Antibody substitutions against a DUF1127 domain-containing protein

The target is a DUF1127 domain-containing protein from Roseobacteraceae, possibly a single domain of it: MAQALNATTQTLGFADRFAEFRKNLADRWARYRVYQETLAELSHLDDRDLLDLGMSRSQIRQVALEAAYGN

The starting antibody Fv, numbered sequentially along each chain, is: VH: QVHLVQSGAEVKEPGSSVTVSCKASGGFSLVVSYSWVRQAPGQGLEWMGGILPLLEKQTSAQRFQGRVTFTADESTTTVYMDLSSLRSDDTAVYYCARSNQEKSDSGDVKSPSGLASWGQGTLVTVSS VL: EIVMTQSPATLSLSSGERATLSCRASRSDDNRLAWYQQKPGQAPRLLIYDASNRATGFSARFAGSGSGTEFTLTISSLQSEDSAIYYCQQRESALFWTFGQGTKVEIK

Folding the sequences together gives this model.
């Protein structure tokens, strides 16, 4: 009856907020992993291979940040 | 082995634009570039330009500057070539091609000098 | 910008002969050179990469050599299926590639 609907609504509302929190945390970890993987991959290139990609060694961290977090 | 599948043949009027797509069976990576190469009837290979999708960098050959744009969609692993202001001497087969990457025993990533994978080609005919 | 010049334009040989194709770059670029085979109606196939590494699927009859500005593709014991156009190509960067004009190999 009305109580069953309220309990369902409260349960879904609470579960939705918890799921949103878990998703946001997972998204932040995924971006950090992209940053770490990009930084590692670029760090394993020599200066000639970095130039081949249009960057210098001093730019590696900035490029990895842009790949992970945008902008 | 990465496979590249291109969109079908097109017939275009002078002054119009064309978009050719190229879907890759493998994902994008930082060191792998996609090139567009065309071949007019009876002529050699002409590099048009290329894109590094994950670095969001592209270059076009000078003779196509202002007329060609390259884009990529990571979610569908598809690259695109948009060529505008078409004229009759743009009649050609258009290929997409992909460089490769190798990992060494130490985990280093390299991209060998060649275009390892080629699409089947897309004939674009520009008629009057 | 690197300019690639291939010679000869056409090479007509009998089956079993040794074919030698030349490719000259206007300047040296770390031996980032490739060779491609293209048969009529087909896309090019990568044949040699990094000047001397043979791609999978090609016979040991194909060999790439050279360094600096002078590169050679050799086909020992030419077969009928080797009739094609061969292109060399230099990689200046991941986003700038330059093809030679091609050498046509014909079997008499």

All structures and binding effects described here are computed predictions, and none is an experimental measurement.

The first variant combines light-chain R32D and R91N, and it is expected to be a weaker binder. In the starting sequence, light-chain Arg32 forms salt bridges with target Asp49 and Asp52 while lying against target Arg48, and light-chain Arg91 also pairs with Asp52. The substitutions remove both positive charges and put a carboxylate near these aspartates, which plausibly explains why the variant cannot be placed reliably.

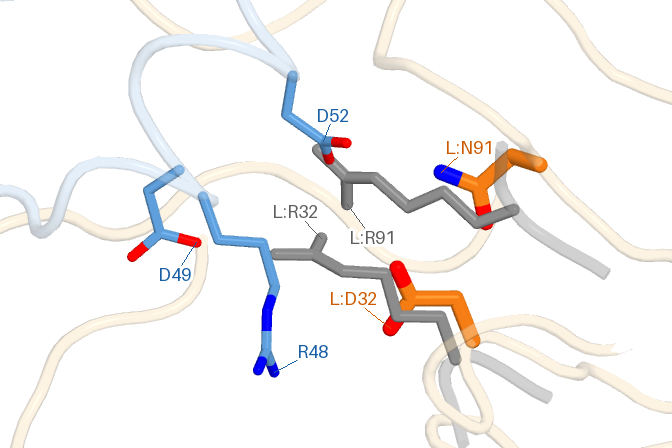
Light-chain R32D and R91N near target Arg48, Asp49 and Asp52, with old side chains in gray, new ones in orange and target residues in blue. Each close-up shows one of several predicted models, with close polar atoms joined by dashes; the text follows the consensus of the predictions, so the two can differ.

With heavy-chain L55G and light-chain R32N, predicted binding is reduced. Heavy-chain Leu55 rests against target Leu53 and Met55, and glycine has no side chain to offer them, while asparagine cannot reproduce the salt bridges of light-chain Arg32. The binding mode becomes uncertain, and either loss could be responsible.

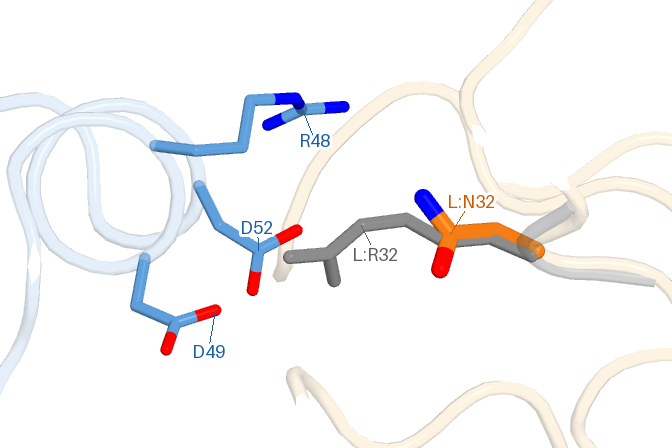
Light-chain R32N, with the variant overlaid on the earlier pose, beside target Arg48, Asp49 and Asp52.

Heavy-chain V31M, G107T and V109T together are expected to hurt. In the parent sequence, Val31 in CDR-H1 meets target Leu45 and Leu53, while in CDR-H3 Gly107 grazes target His44 and Val109 lies against target Glu41. A longer side chain at 31 or a stiffer, more polar CDR-H3 might disturb that fit, but there is no dependable model of the complex to check.

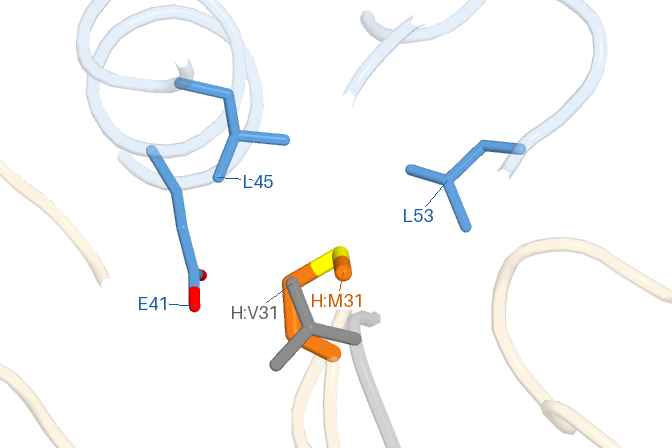
Heavy-chain V31M with target Glu41, Leu45 and Leu53.

Heavy-chain D108Q with light-chain S93N leaves predicted binding essentially unchanged, so the parent sequence stays. Heavy-chain residue 108 only brushes target His44 either way, and light-chain Asn93 makes less contact with target Asp52 than serine does. Light-chain Arg32 loses its hold on target Arg48 and Asp49, but heavy-chain Ser111 gains a hydrogen bond to Asp49, which may compensate.

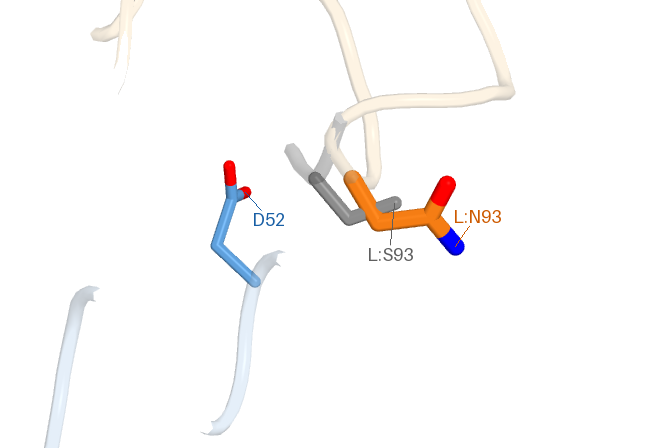
Light-chain S93N beside target Asp52.

The variant carrying heavy-chain K57S and light-chain R32Y is expected to be a weaker binder. Heavy-chain Lys57 has only glancing contact with target Leu53 and Gly54, so the loss of the light-chain Arg32 salt bridges is the likelier cause, though it is not isolated. Tyrosine offers bulk without charge, and no convincing pose emerges.

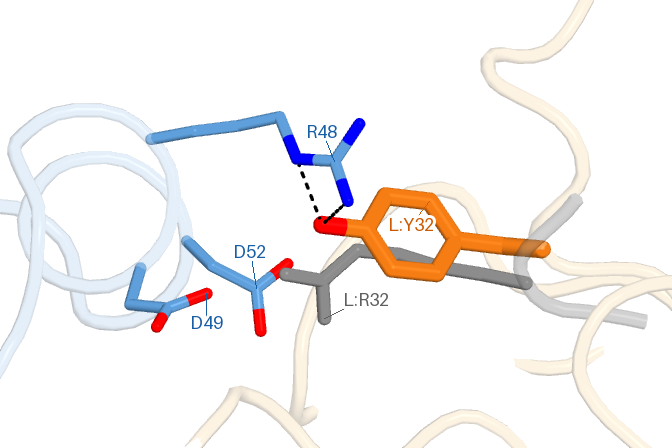
Light-chain R32Y among target Arg48, Asp49 and Asp52.

After heavy-chain L30V and G107L, predicted binding is about the same, and neither is kept. Valine at 30 retains the contact with target Thr38 and trades Glu41 for Leu42, apparently an even exchange. Leucine at 107 finds no consistent partner, whereas glycine just reaches target His44.

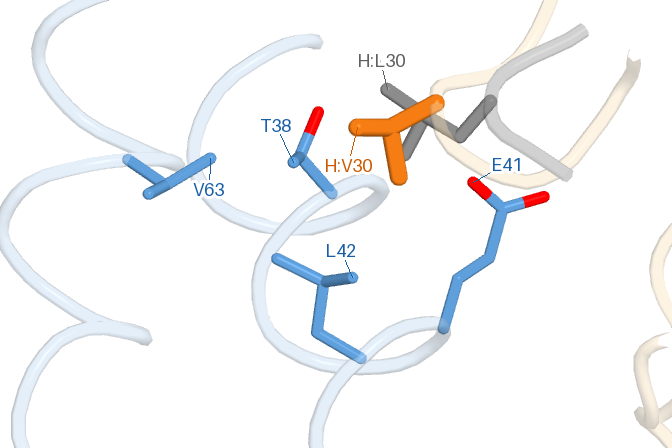
Heavy-chain L30V with target Thr38, Glu41, Leu42 and Val63.

Heavy-chain F28K and L52F, together with light-chain R91K, are expected to help, and this variant becomes the parent sequence. Heavy-chain Lys28 reaches target Glu37, where phenylalanine had no stable contact, and heavy-chain Phe52 presents a broader hydrophobic face to target Leu53. Light-chain Lys91 stays positive but moves its salt bridge from target Asp52 to Asp49.

The whole pose shifts as well. Heavy-chain Val31 leaves target Leu45 for Thr38 and Leu42, heavy-chain Leu54 picks up Leu42, heavy-chain Leu30 loses Thr38, and light-chain Ala94 no longer sits against Asp52. No single substitution can be credited for this rearrangement.

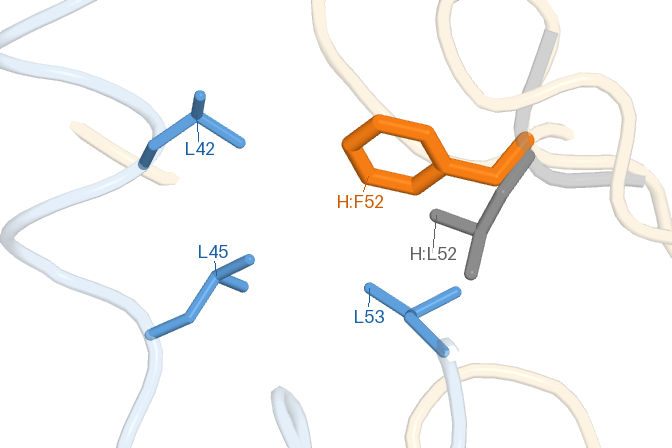
Heavy-chain L52F, with the old binder overlaid on the new pose, near target Leu42, Leu45 and Leu53.

Adding heavy-chain Q101T and light-chain A94Y improves predicted binding, and both are carried forward. Light-chain Ala94 lies against only target Leu53, whereas tyrosine spreads across Leu45, Asp49, Asp52 and Leu53, with a backbone hydrogen bond to Asp52. A large ring with a polar tip seems well suited to this mixed hydrophobic and acidic surface.

Meanwhile, heavy-chain Thr101 settles against target His44, which glutamine only skimmed, and heavy-chain Val109 joins it there. Heavy-chain Leu55 and light-chain Leu95 both loosen from target Leu53, evidently an affordable loss.

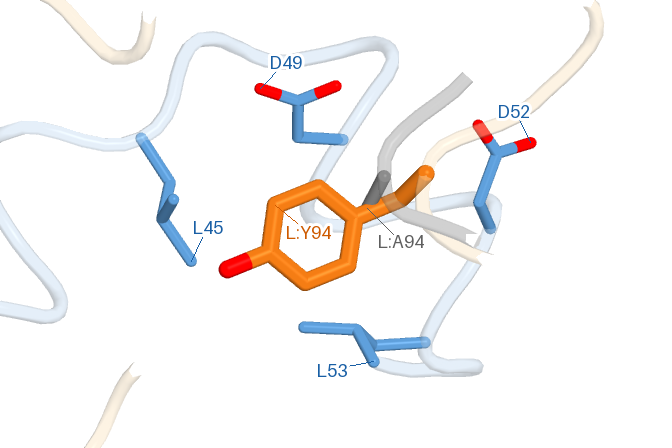
Light-chain A94Y against target Leu45, Asp49, Asp52 and Leu53.

Heavy-chain L54Y and L55F give what is expected to be a much weaker binder. Both CDR-H2 leucines sit lightly on a largely hydrophobic target surface. The rings make firmer contact, Tyr54 with target Val63 and Phe55 with target Leu42, Leu53 and Met55, but the pose moves and heavy-chain Val109 loses target His44. The extra bulk may fit only by displacing the rest of the antibody.

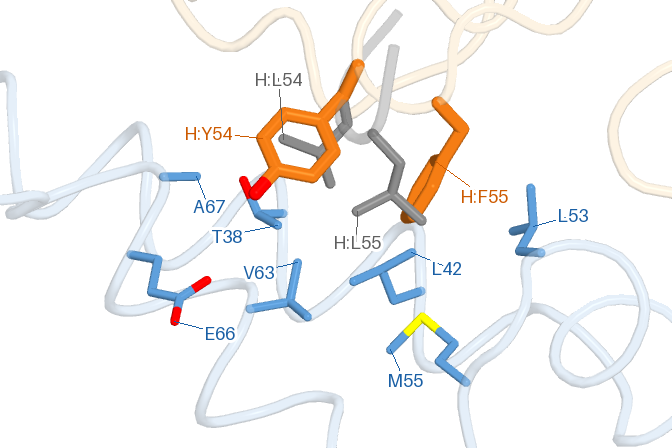
Heavy-chain L54Y and L55F facing target Thr38, Leu42, Leu53, Met55, Val63, Glu66 and Ala67.

Predicted binding is sharply reduced by heavy-chain L54W with light-chain S93D and Y94I. Heavy-chain Trp54 presses on target Thr38, Leu42, Val63 and Ala67, which leucine only grazes, and CDR-H1 rearranges, gaining hydrogen bonds to target Glu41. However, light-chain Asp93 puts a negative charge beside target Asp52, and light-chain Ile94 falls short of target Leu45. Charge repulsion is a plausible cause, although a large ring at heavy-chain 54 again accompanies a large drop.

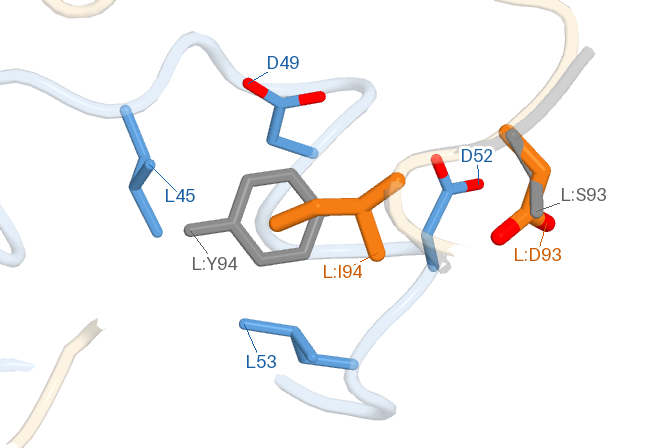
Light-chain Y94I and S93D with target Leu45, Asp49, Asp52 and Leu53.

Combining heavy-chain V31Y and S111H with light-chain L95M is expected to hurt. Heavy-chain Tyr31 hydrogen-bonds to target Glu37 and still meets Glu41, but gives up valine's contacts with Thr38 and Leu42. Heavy-chain His111 gains a hydrogen bond to Glu41, while light-chain residue 95 remains at the fringe of target Leu53. Exposed polar bonds may be poor payment for the snug fit of valine.

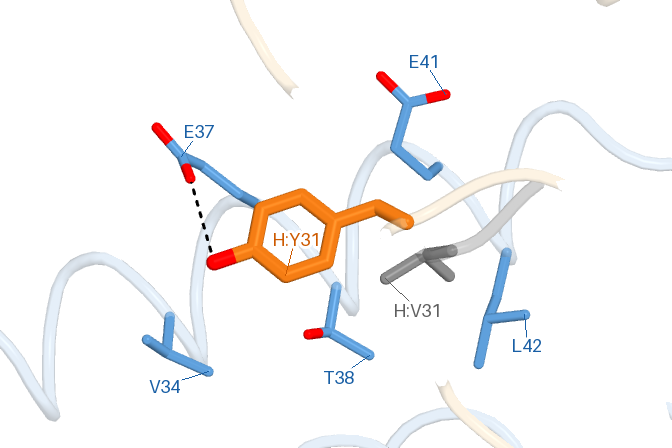
Heavy-chain V31Y near target Val34, Glu37, Thr38, Glu41 and Leu42.

A weaker binder is expected from heavy-chain S29G with light-chain Y94H. Heavy-chain residue 29 is peripheral before and after, drifting from target Glu37 to Glu41. Light-chain His94 keeps target Asp49 and Leu53 but loses Leu45 and Asp52, including the backbone hydrogen bond. The smaller, more polar ring probably covers this patch less well, though heavy-chain Val31 also loses target Thr38 and heavy-chain Lys57 loses Leu53.

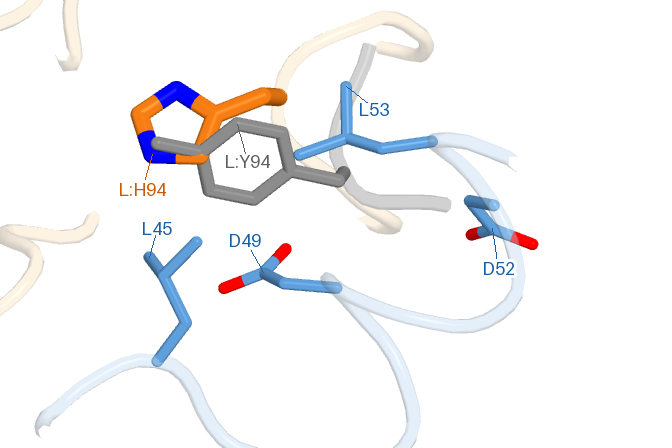
Light-chain Y94H with target Leu45, Asp49, Asp52 and Leu53.

For heavy-chain T101N with light-chain R32E, predicted binding is roughly unchanged, and the parent sequence is retained. Heavy-chain Asn101 swaps contact with target His44 for a hydrogen bond to Glu41. Light-chain Glu32 gives up the salt bridge to target Asp49 and sits near both Asp46 and Asp49, which looks unfavorable. But it also removes a positive charge from beside target Arg48, and heavy-chain Ser111 gains a hydrogen bond to Asp49. These effects may cancel; in any case, light-chain Arg32 is not indispensable in this background.

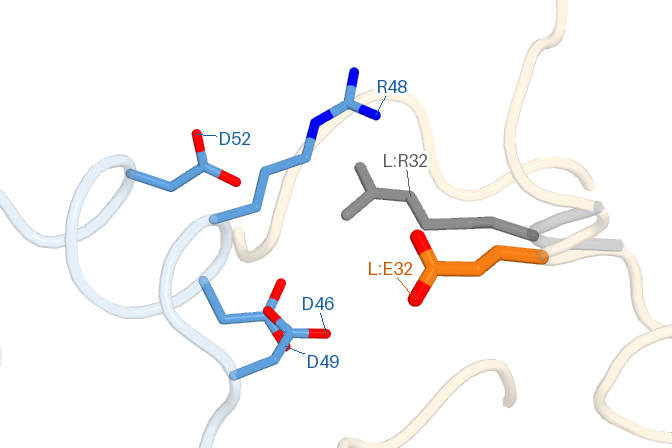
Light-chain R32E among target Asp46, Arg48, Asp49 and Asp52.

Heavy-chain K57H with light-chain R32S and Y94H is expected to hurt badly. Heavy-chain His57 keeps target Leu53 and adds a hydrogen bond to the Asp52 backbone, but light-chain Ser32 makes no lasting contact, and light-chain His94 again misses target Leu45 and Asp52. Light-chain Asp30 also ends up near the like charge of target Asp46, and heavy-chain Val109 loses His44. The losses probably accumulate.

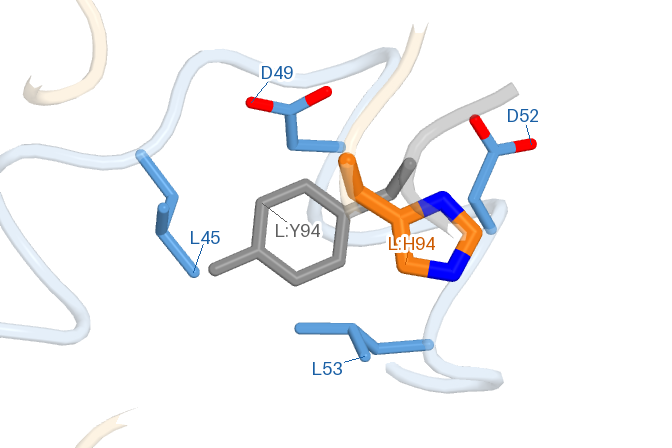
Light-chain Y94H beside target Leu45, Asp49, Asp52 and Leu53.

Heavy-chain T101Q with light-chain S93T and Y94L reduces predicted binding. Restoring glutamine at heavy-chain 101 loosens the contact with target His44. Light-chain Thr93 lies closer to target Asp52 than serine does, while light-chain Leu94 keeps Asp49, Leu53 and the backbone hydrogen bond but no longer covers Leu45 or Asp52. Since this removes both Thr101 and Tyr94, it supports that pair without separating their contributions.

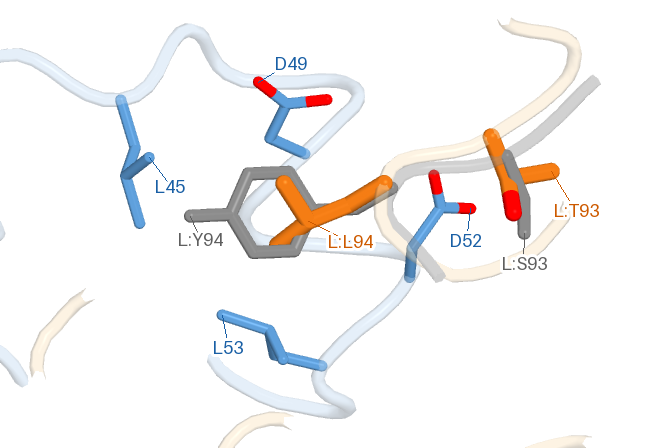
Light-chain Y94L and S93T with target Leu45, Asp49, Asp52 and Leu53.

With heavy-chain D108G and K110R, the antibody is expected to be a stronger binder, and both substitutions are kept. Direct contacts do not explain this: residue 108 has no persistent partner, and residue 110 only skims target His44, before and after. Elsewhere, heavy-chain Ser29 gains a hydrogen bond to target Glu41 and heavy-chain Leu55 meets Val63, while light-chain Tyr94 lets go of Leu45. A changed CDR-H3 shape, or less negative charge near an acidic surface, might be responsible.

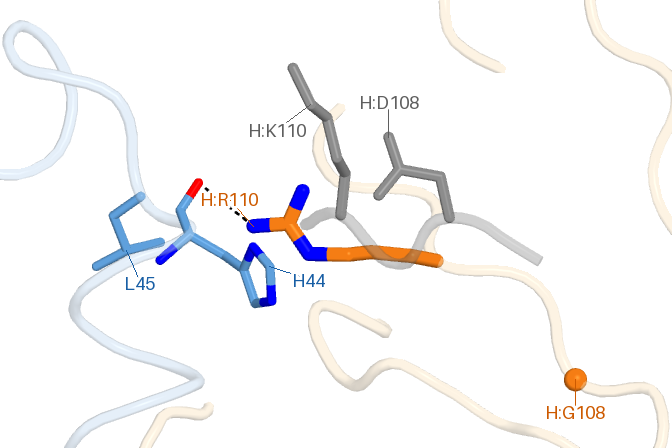
Heavy-chain K110R and D108G, with the old binder overlaid on the new pose, near target His44 and Leu45.

That variant is the best of the run, carrying heavy-chain F28K, L52F, Q101T, D108G and K110R and light-chain R91K and A94Y. Its predicted binding is greatly improved over the start, though the modelled interface is only moderately certain. Its sequence is: VH: QVHLVQSGAEVKEPGSSVTVSCKASGGKSLVVSYSWVRQAPGQGLEWMGGIFPLLEKQTSAQRFQGRVTFTADESTTTVYMDLSSLRSDDTAVYYCARSNTEKSDSGGVRSPSGLASWGQGTLVTVSS VL: EIVMTQSPATLSLSSGERATLSCRASRSDDNRLAWYQQKPGQAPRLLIYDASNRATGFSARFAGSGSGTEFTLTISSLQSEDSAIYYCQQKESYLFWTFGQGTKVEIK

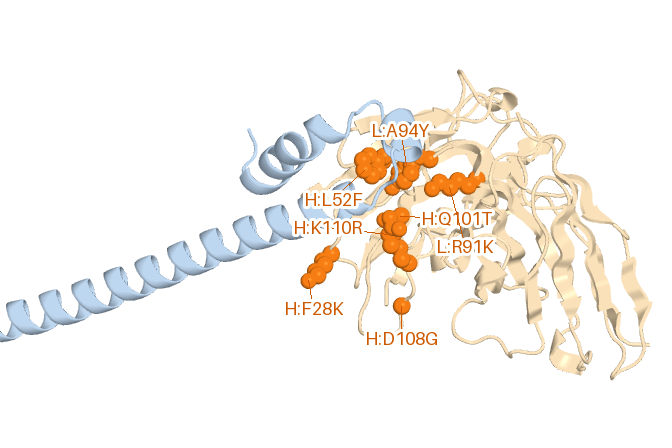
The whole final complex, with the target in pale blue, the binder in pale orange and side chains that differ from the start as orange spheres.

The predictions favor a light chain that matches the charges of target Arg48, Asp49 and Asp52. Light-chain Asp29 and Asp30 pair with Arg48, which also takes a backbone hydrogen bond from light-chain Glu92, while light-chain Lys91 and Arg32 pair with Asp49. Replacing Arg32 usually accompanies weaker predicted binding, with the glutamate variant as the exception. Light-chain 93 is best left small and uncharged beside Asp52, and light-chain 94 favors tyrosine, spanning Asp49, Asp52 and Leu53; every variant with histidine, isoleucine or leucine there fares worse.

On the heavy chain, the predictions favor compact Val31 against target Thr38, Glu41 and Leu42, with Ser29 hydrogen-bonding to Glu41. Phe52 and Lys57 cover target Leu53, and leucines at 54 and 55 meet Val63. The things to avoid appear to be aromatic bulk at heavy-chain 31, 54 and 55 and a negative charge at light-chain 93. Because every substitution is tested alongside others, these preferences remain inferences.